# Designing a minibinder for an Lrp/AsnC family regulator

The target is an Lrp/AsnC family transcriptional regulator from Alphaproteobacteria.

Target sequence: MRAVFVQLQCQPGKTYEVADALFEREIVSELYSTSGEYDLLMKIYIDTEDDIGKFINEHVANVPGIVRSLTTLTFRAF

Starting binder: SELAEKIKDELQEFLKKNPSLREFLVLAEDKNGNELFLLVKVEDEGDDGDFNFEVEVSDKNGNVILSFKVKDGEVFLISQ

Modelled complex:
Amino acid sequence: MRAVFVQLQCQPGKTYEVADALFEREIVSELYSTSGEYDLLMKIYIDTEDDIGKFINEHVANVPGIVRSLTTLTFRAF
Amino acid sequence: SELAEKIKDELQEFLKKNPSLREFLVLAEDKNGNELFLLVKVEDEGDDGDFNFEVEVSDKNGNVILSFKVKDGEVFLISQ
């Protein structure tokens, strides 16, 4: 399992509905309300053998009210 | 740029395992331990799993220090 952070931009007035839907999917480890271009910051755990993009598309991106998302991950040094 | 070439190699390998990602941020470090933030935008997927993408590298203060495109396996600097 690895931690992946996802920032979510929600349709105006839909942030709480999006958050509720994410919790119902039982994937959320941590969820925070944020200011700026994004409305939510979410921490999730994904199996290291799984395609991160596919997981996001299947469990997150299809939640009604999400305009866009940005996934953040960590690499070792370059 | 040696940094851009290393980033290209790592991202090509990562994207082969994660071909559905199109835009993402990477937290990393350079060889001296300085924090780097890589904003990656995938343009398309080539034959045999090579990817074309852009990378914008920023420091911890948000200053863009390197920007480049990877096309057909080659690095093309946009800014430095």

All structures and binding outcomes here are computed predictions, and none has been checked by experiment.

## The binder's first strand and the loop before it

Problem 1. What happens with serine in place of the binder's Asn18, in a loop, and valine in place of Leu25, in its first strand?

Solution. Predicted binding is improved. Ser18 keeps the hydrogen bond to the backbone of target Ile52, while its packing shifts from Ile52 to Asp51. Val25 retains backbone bonds to target Thr71 and Leu73 and packs against Leu70 as well as Thr72. Valine's preference for strands may help, but neither replacement can be credited alone. Both enter the parent sequence, the best design so far, on which each step builds.

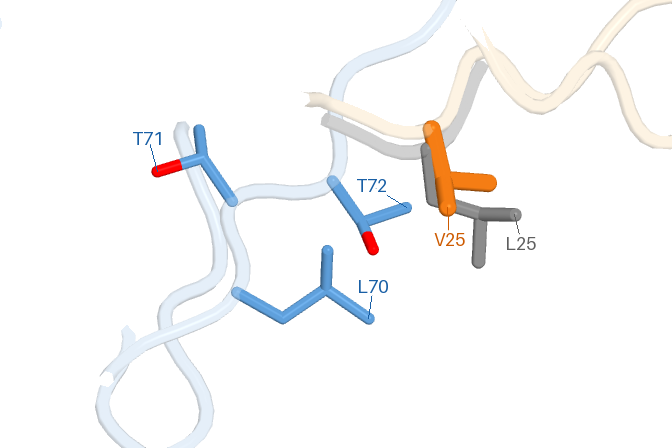
Valine (orange) in place of Leu25 (gray), with target Leu70, Thr71 and Thr72 in blue. These views use one predicted model apiece and draw its polar contacts as dashes; the text follows the consensus of the predictions, so the two can differ.

Problem 2. How does the binder fare with histidine in place of Ser18 and phenylalanine in place of Glu29, in the first strand?

Solution. Computed binding goes down, and no reliable complex emerges. In the parent, Ser18 nestles against target Asp51 and Ile52, and Glu29 makes a backbone bond with target Phe78. Either new ring might crowd its site.

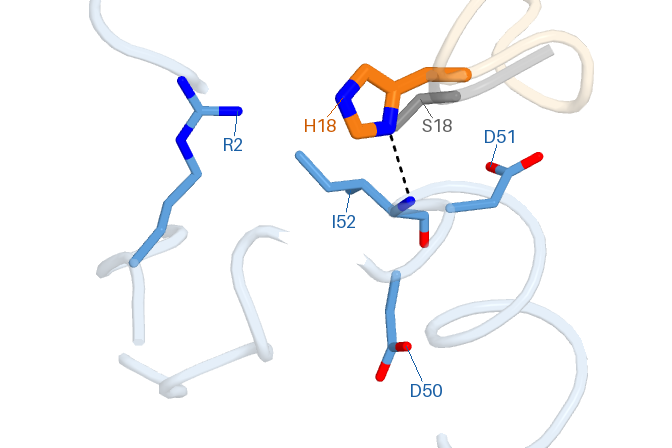
Histidine in place of Ser18, near target Asp50, Asp51 and Ile52.

Problem 3. What follows from tryptophan in place of Leu11, in the binder's first helix, and methionine in place of Val25?

Solution. Predicted binding is greatly reduced, leaving the binder's placement uncertain. Leu11 normally rests on target Phe75, where tryptophan may be too bulky. Methionine also lacks valine's strand-favoring branch, so either could contribute.

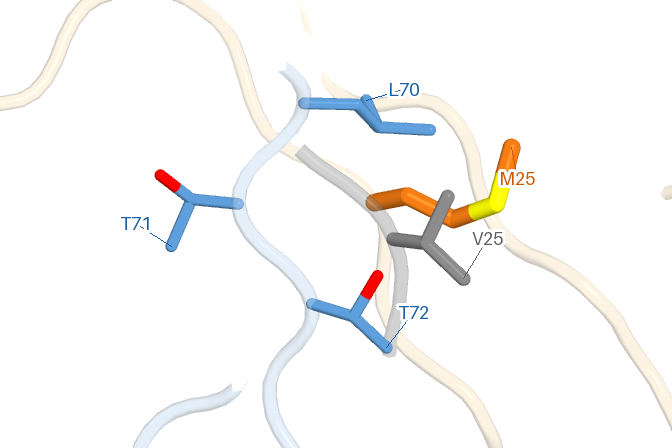
Methionine in place of Val25, beside target Leu70, Thr71 and Thr72.

Problem 4. What does lysine in place of the binder's Ser18 do alone?

Solution. The predicted effect is strongly negative, with no dependable bound structure. Target Glu49, Asp50 and Asp51 might seem to invite a positive charge. However, serine and asparagine both hydrogen-bond to the backbone of target Ile52, which suggests that a short polar group matters more here.

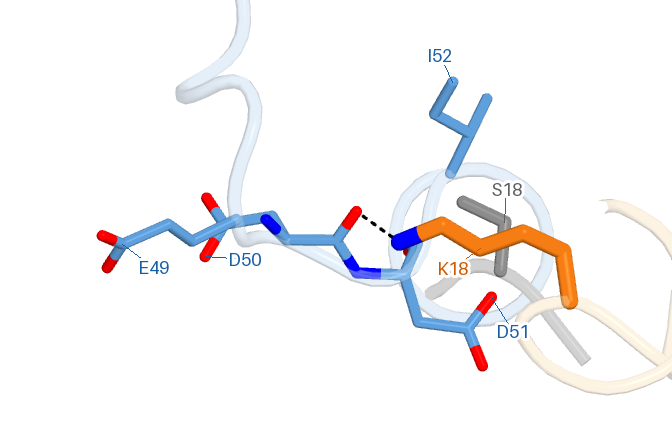
Lysine in place of Ser18, near target Glu49, Asp50, Asp51 and Ile52.

Problem 5. What about arginine in place of Ser18, with tyrosine in place of Val26 in the binder's first strand?

Solution. Computed binding goes down sharply, and the arrangement of the chains is unresolved. Arginine may share lysine's difficulty, while tyrosine could overfill the spot where Val26 meets target Phe75. Their effects cannot be separated.

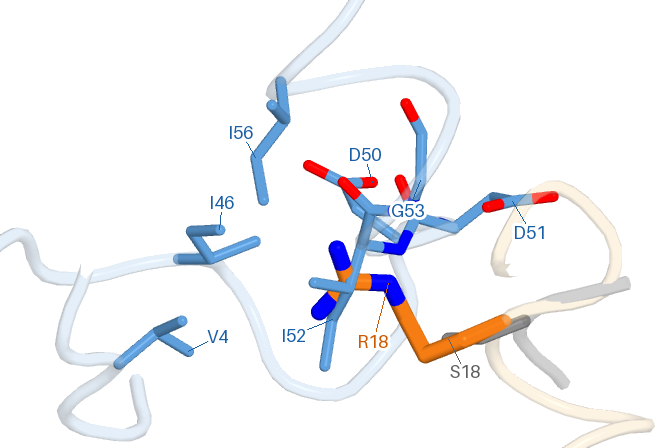
Arginine in place of Ser18, laid onto the earlier design's pose, near target Asp51, Ile52 and Gly53.

## Around target Leu73, Phe75 and Phe78

Problem 6. How does binding respond to valine in place of the binder's helical Ile7 and asparagine in place of Leu27, in its first strand?

Solution. Predicted binding is reduced. Val7 still touches target Phe78, and Asn27 keeps the backbone bonds to target Leu73 and Phe75 but loses leucine's packing on Thr74. Although binder Glu29 gains contact with target Ala77, the smaller and more polar side chains probably bury less hydrophobic surface.

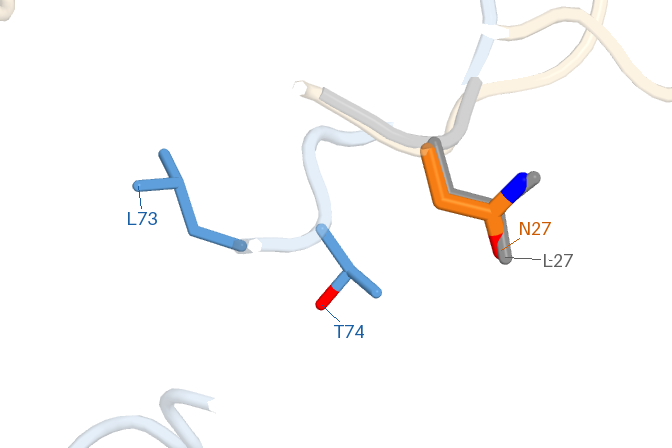
Asparagine in place of Leu27, beside target Leu73 and Thr74.

Problem 7. What is the effect of isoleucine in place of the binder's Val26?

Solution. Predicted binding is essentially unchanged. Both branched side chains pack on target Phe75, though binder Glu10 loses its contact with that ring. The extra carbon seems to add little, and the parent keeps valine.

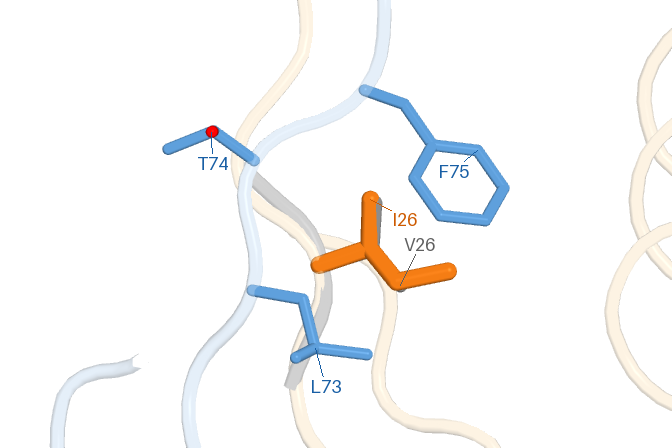
Isoleucine in place of Val26, beside target Leu73, Thr74 and Phe75.

Problem 8. What happens with leucine in place of Lys6 and arginine in place of Leu11, both in the binder's first helix?

Solution. The pair is predicted to be very harmful, and yields no trustworthy complex. Lys6 lies against target Phe78 and Leu11 against Phe75. Putting a charge into the hydrophobic contact at position 11 is a plausible cause, though this step does not isolate it.

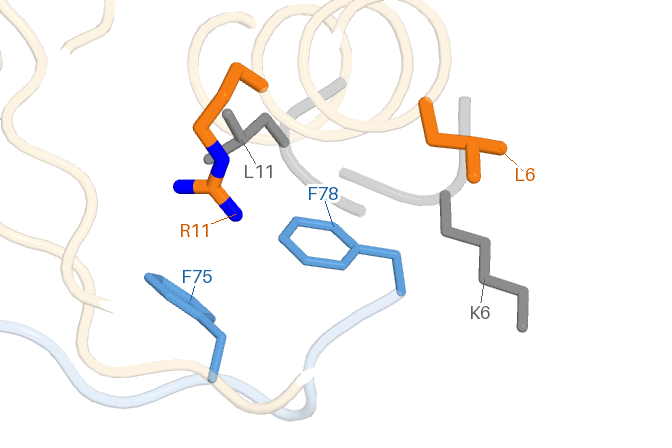
Arginine in place of Leu11 and leucine in place of Lys6, with target Phe75 and Phe78.

## Near target Ile52 and along the paired strands

Problem 9. What does asparagine in place of Leu21, in the binder's loop, do?

Solution. Computed binding goes down. Leucine's packing on target Ile52 and Gly53 gives way to a hydrogen bond with the Gly53 backbone. Binder Ser20 gains contact with target Lys54, but Ser18 loses its bond to target Ile52, and Pro19 its contact with target Asp51. The new polar bond apparently cannot make up for these losses.

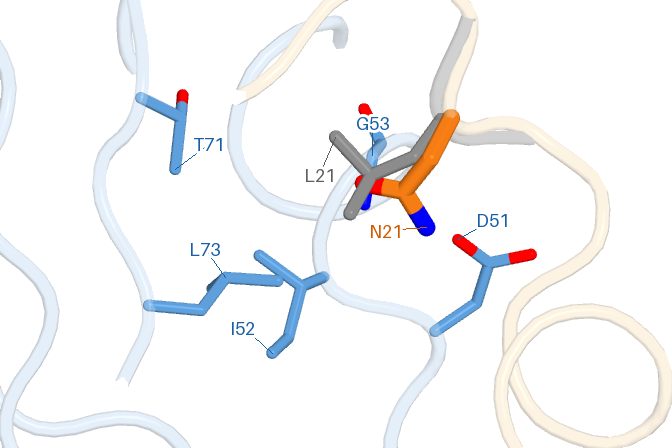
Asparagine in place of Leu21, near target Asp51, Ile52 and Gly53.

Problem 10. How does phenylalanine in place of the binder's Val25 fare?

Solution. The predicted effect is negative, and the bound structure is uncertain. Valine, and leucine before it, lie against target Thr72 while their backbone pairs with the target strand. A rigid aromatic ring may fit this site less easily.

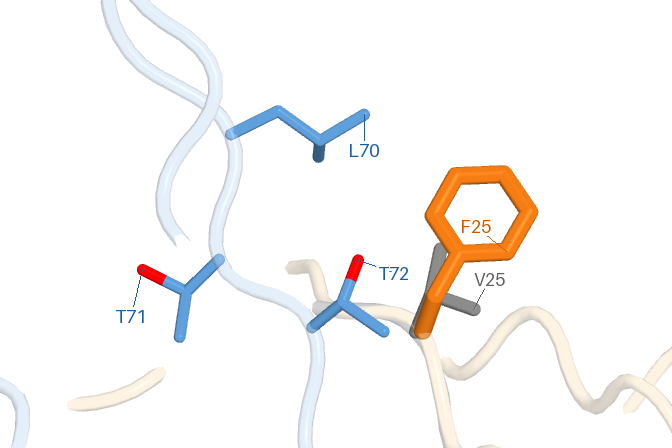
Phenylalanine in place of Val25, beside target Leu70, Thr71 and Thr72.

## The binder's helix and neighboring strand

Problem 11. What follows from arginine in place of Glu10 and leucine in place of Phe14, both in the first helix?

Solution. Computed binding goes up. Arg10, like glutamate, packs on target Phe75 and Phe78, and its positive, flat tip may suit those rings better. Leu14 keeps contact with target Leu73 and Phe75 but gives up Ile52. Binder Ser20 also reaches target Lys54, and binder Glu29 reaches target Ala77. The credit is joint, and both replacements enter the parent sequence.

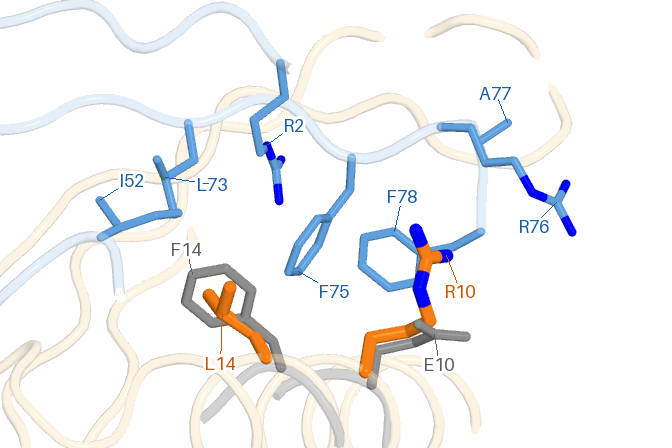
Leucine in place of Phe14 and arginine in place of Glu10, with target Ile52, Leu73, Phe75 and Phe78.

Problem 12. What about tyrosine in place of the binder's Leu14?

Solution. Predicted binding is greatly reduced, with no credible docking. Leu14 sits against target Leu73 and Phe75. Phenylalanine also fits there in earlier designs, so a ring alone is an unlikely explanation. Tyrosine's hydroxyl may be poorly accommodated in this hydrophobic patch.

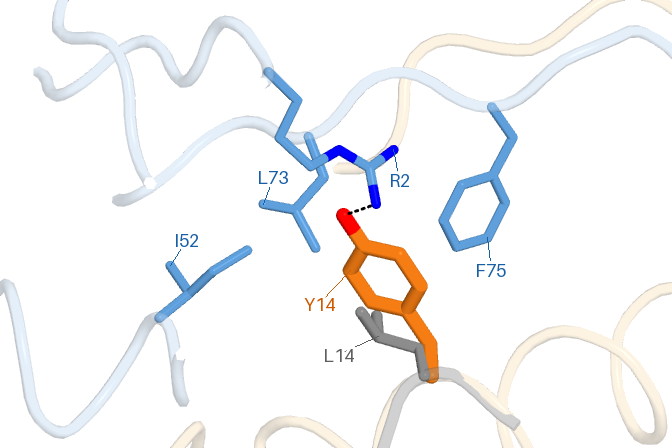
Tyrosine in place of Leu14, near target Ile52, Leu73 and Phe75.

Problem 13. What happens with isoleucine in place of Phe24 and leucine in place of Asp30, at opposite ends of the binder's first strand?

Solution. The predicted effect is strongly negative, and no well-defined complex results. Phe24 covers target Thr71 and Leu73, whereas Asp30 only grazes target Ala77 and Phe78. Losing the broad ring could leave a gap, but losing aspartate could also disturb the binder's fold.

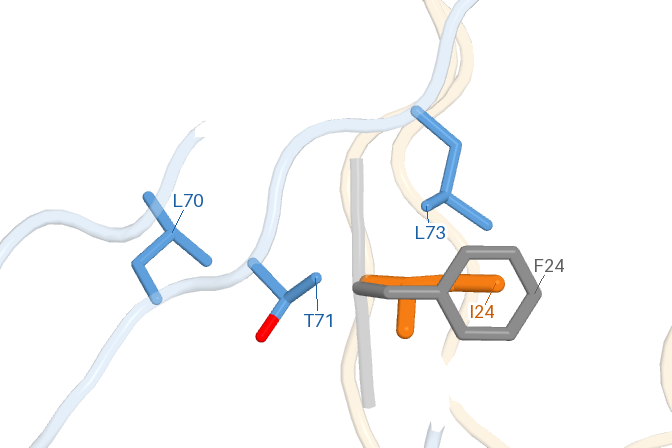
Isoleucine in place of Phe24, beside target Leu70, Thr71 and Leu73.

Problem 14. How does the binder respond to leucine in place of Ile7 and serine in place of Glu29?

Solution. These replacements are predicted to be harmful. Leu7 still meets target Phe78, but Ser29 loses glutamate's packing on target Ala77 and its backbone bond to Phe78. Binder Lys31 and Leu38 also lose their hold on Phe78. The target's tail appears to loosen, and either replacement could be responsible.

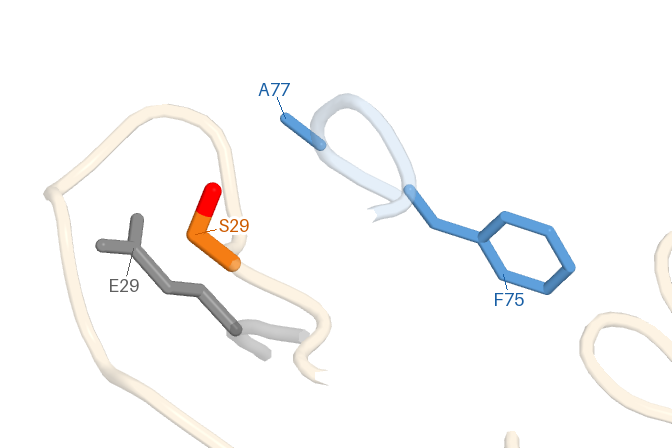
Serine in place of Glu29, near target Phe75 and Ala77.

## The binder's loops, second strand and contacts with the target's tail

Problem 15. What does aspartate in place of Asn32, in the loop after the binder's first strand, do?

Solution. It is predicted to be harmless, with no clear benefit. Neither side chain touches the target consistently. Binder Lys17 gains a hydrogen bond to the backbone of target Thr48, but the parent keeps asparagine.

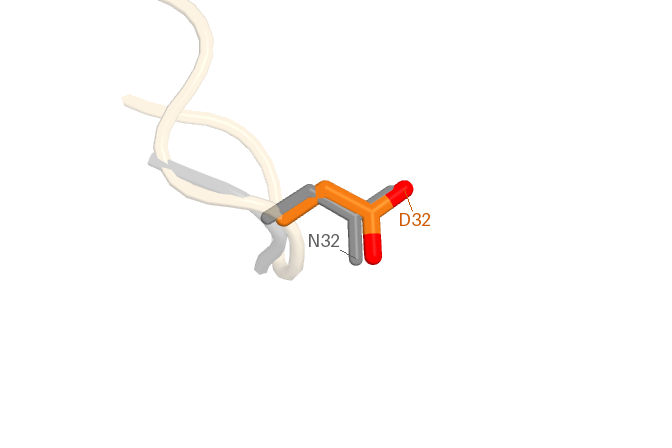
Aspartate in place of Asn32, with no target residue close enough to show.

Problem 16. What follows from isoleucine in place of the binder's loop residue Pro19 and lysine in place of Leu38, in its second strand?

Solution. Computed binding goes down steeply, and the binder cannot be placed with confidence. Pro19 only brushes target Asp51 but may shape the loop, while Leu38 packs on target Phe78. A slacker loop or a charge at that hydrophobic contact could explain the result.

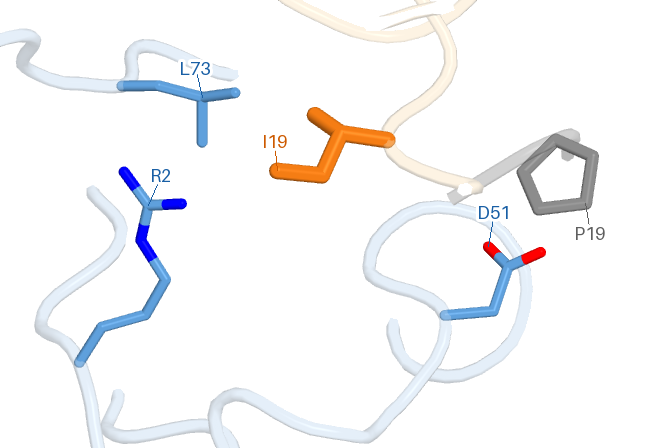
Isoleucine in place of Pro19, laid onto the earlier design's pose, near target Arg2, Asp51 and Leu73.

Problem 17. What is the effect of lysine in place of the binder's Arg10 and leucine in place of Val25?

Solution. Predicted binding is reduced. Lys10 still packs on target Phe75 and Phe78. Leu25 keeps the strand pairing and its contact with target Thr72 but loses Leu70, and binder Lys31 loses its backbone bond to target Phe78. This agrees with step 1 in pointing toward valine, although lysine may account for the drop.

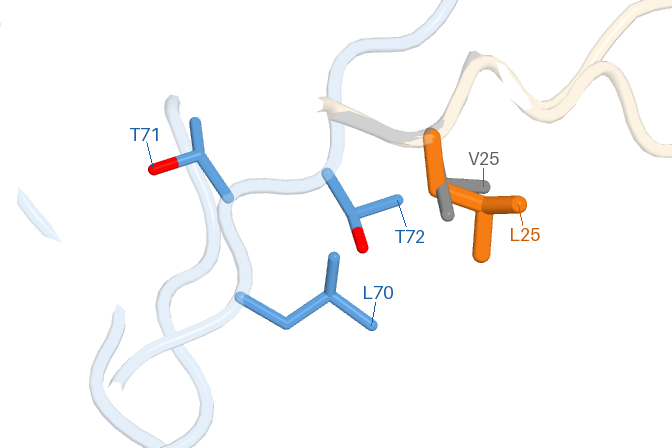
Leucine in place of Val25, beside target Leu70, Thr71 and Thr72.

Problem 18. What does leucine in place of the binder's Lys6 do alone?

Solution. The predicted effect is negative. Both side chains only skim target Phe78, and binder Val26 loses contact with target Leu73, so the local contacts offer little explanation. The drop is milder than in step 8, suggesting that Arg11 adds harm there, though the parents differ.

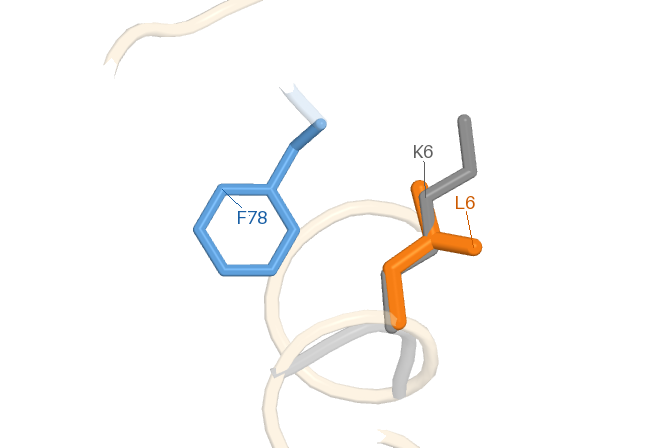
Leucine in place of Lys6, near target Phe78.

Problem 19. What happens with proline in place of Glu35, in the binder's second strand?

Solution. Predicted binding is improved, and Pro35 joins the parent sequence. Neither residue has a lasting contact with the target, so contacts do not explain the gain. Proline might stiffen the binder's local backbone.

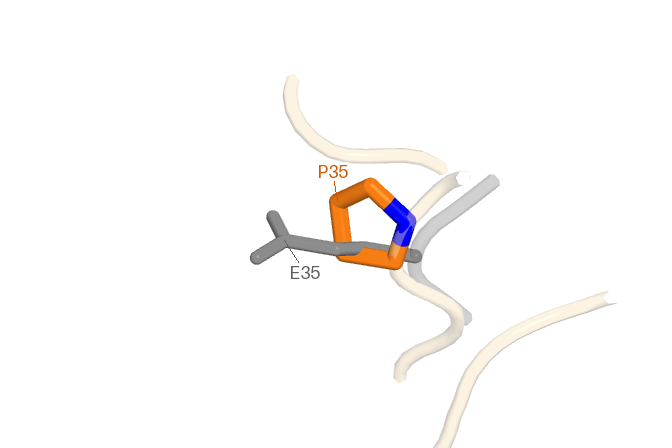
Proline in place of Glu35, with no target residue close enough to show.

## What the target wants from a binder

The best design comes from step 19 and carries Arg10, Leu14, Ser18, Val25 and Pro35. Its predicted binding is greatly improved over the start, and its interface is modelled with confidence.

Final binder: SELAEKIKDRLQELLKKSPSLREFVVLAEDKNGNPLFLLVKVEDEGDDGDFNFEVEVSDKNGNVILSFKVKDGEVFLISQ

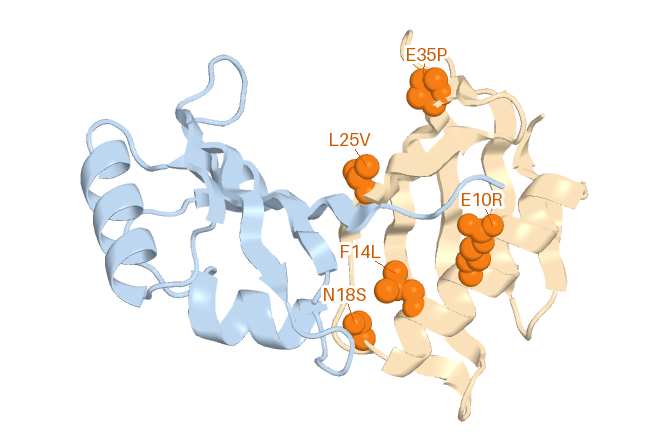
The final complex, with the target pale blue, the binder pale orange and side chains that differ from the start as orange spheres.

The predictions favor a binder strand that pairs with the target's last strand and tail. Binder Val25 and Leu27 make backbone bonds along target Thr71, Leu73 and Phe75, while Glu29 and Lys31 hold the backbone of target Phe78. Valine suits position 25, and either valine or isoleucine suits 26.

They also favor hydrophobic cover for the target: binder Phe24 and Leu14 on Leu73, Leu11, Leu14 and Val26 on Phe75, and Leu3, Ile7, Ala28 and Leu38 on Phe78. Binder Arg10 lies against both target rings and, in the final model, bonds to the backbone of target Arg76 and Ala77 despite Arg76's like charge.

Around target Asp51 to Gly53, the models prefer a short hydrogen-bonding side chain at binder position 18 and a hydrophobic one at 21. In the final complex, binder Ser20 also bonds to target Asp51, and binder Lys17 forms a salt bridge with target Glu49. Away from the interface, proline is favored at 35.

The clearest replacements to avoid, by prediction, are lysine at 18 and tyrosine at 14, followed by asparagine at 21, phenylalanine at 25 and leucine at 6. Bulk or charge at 11, tyrosine at 26, isoleucine at 24 and lysine at 38 look risky too, though each appears only alongside another replacement.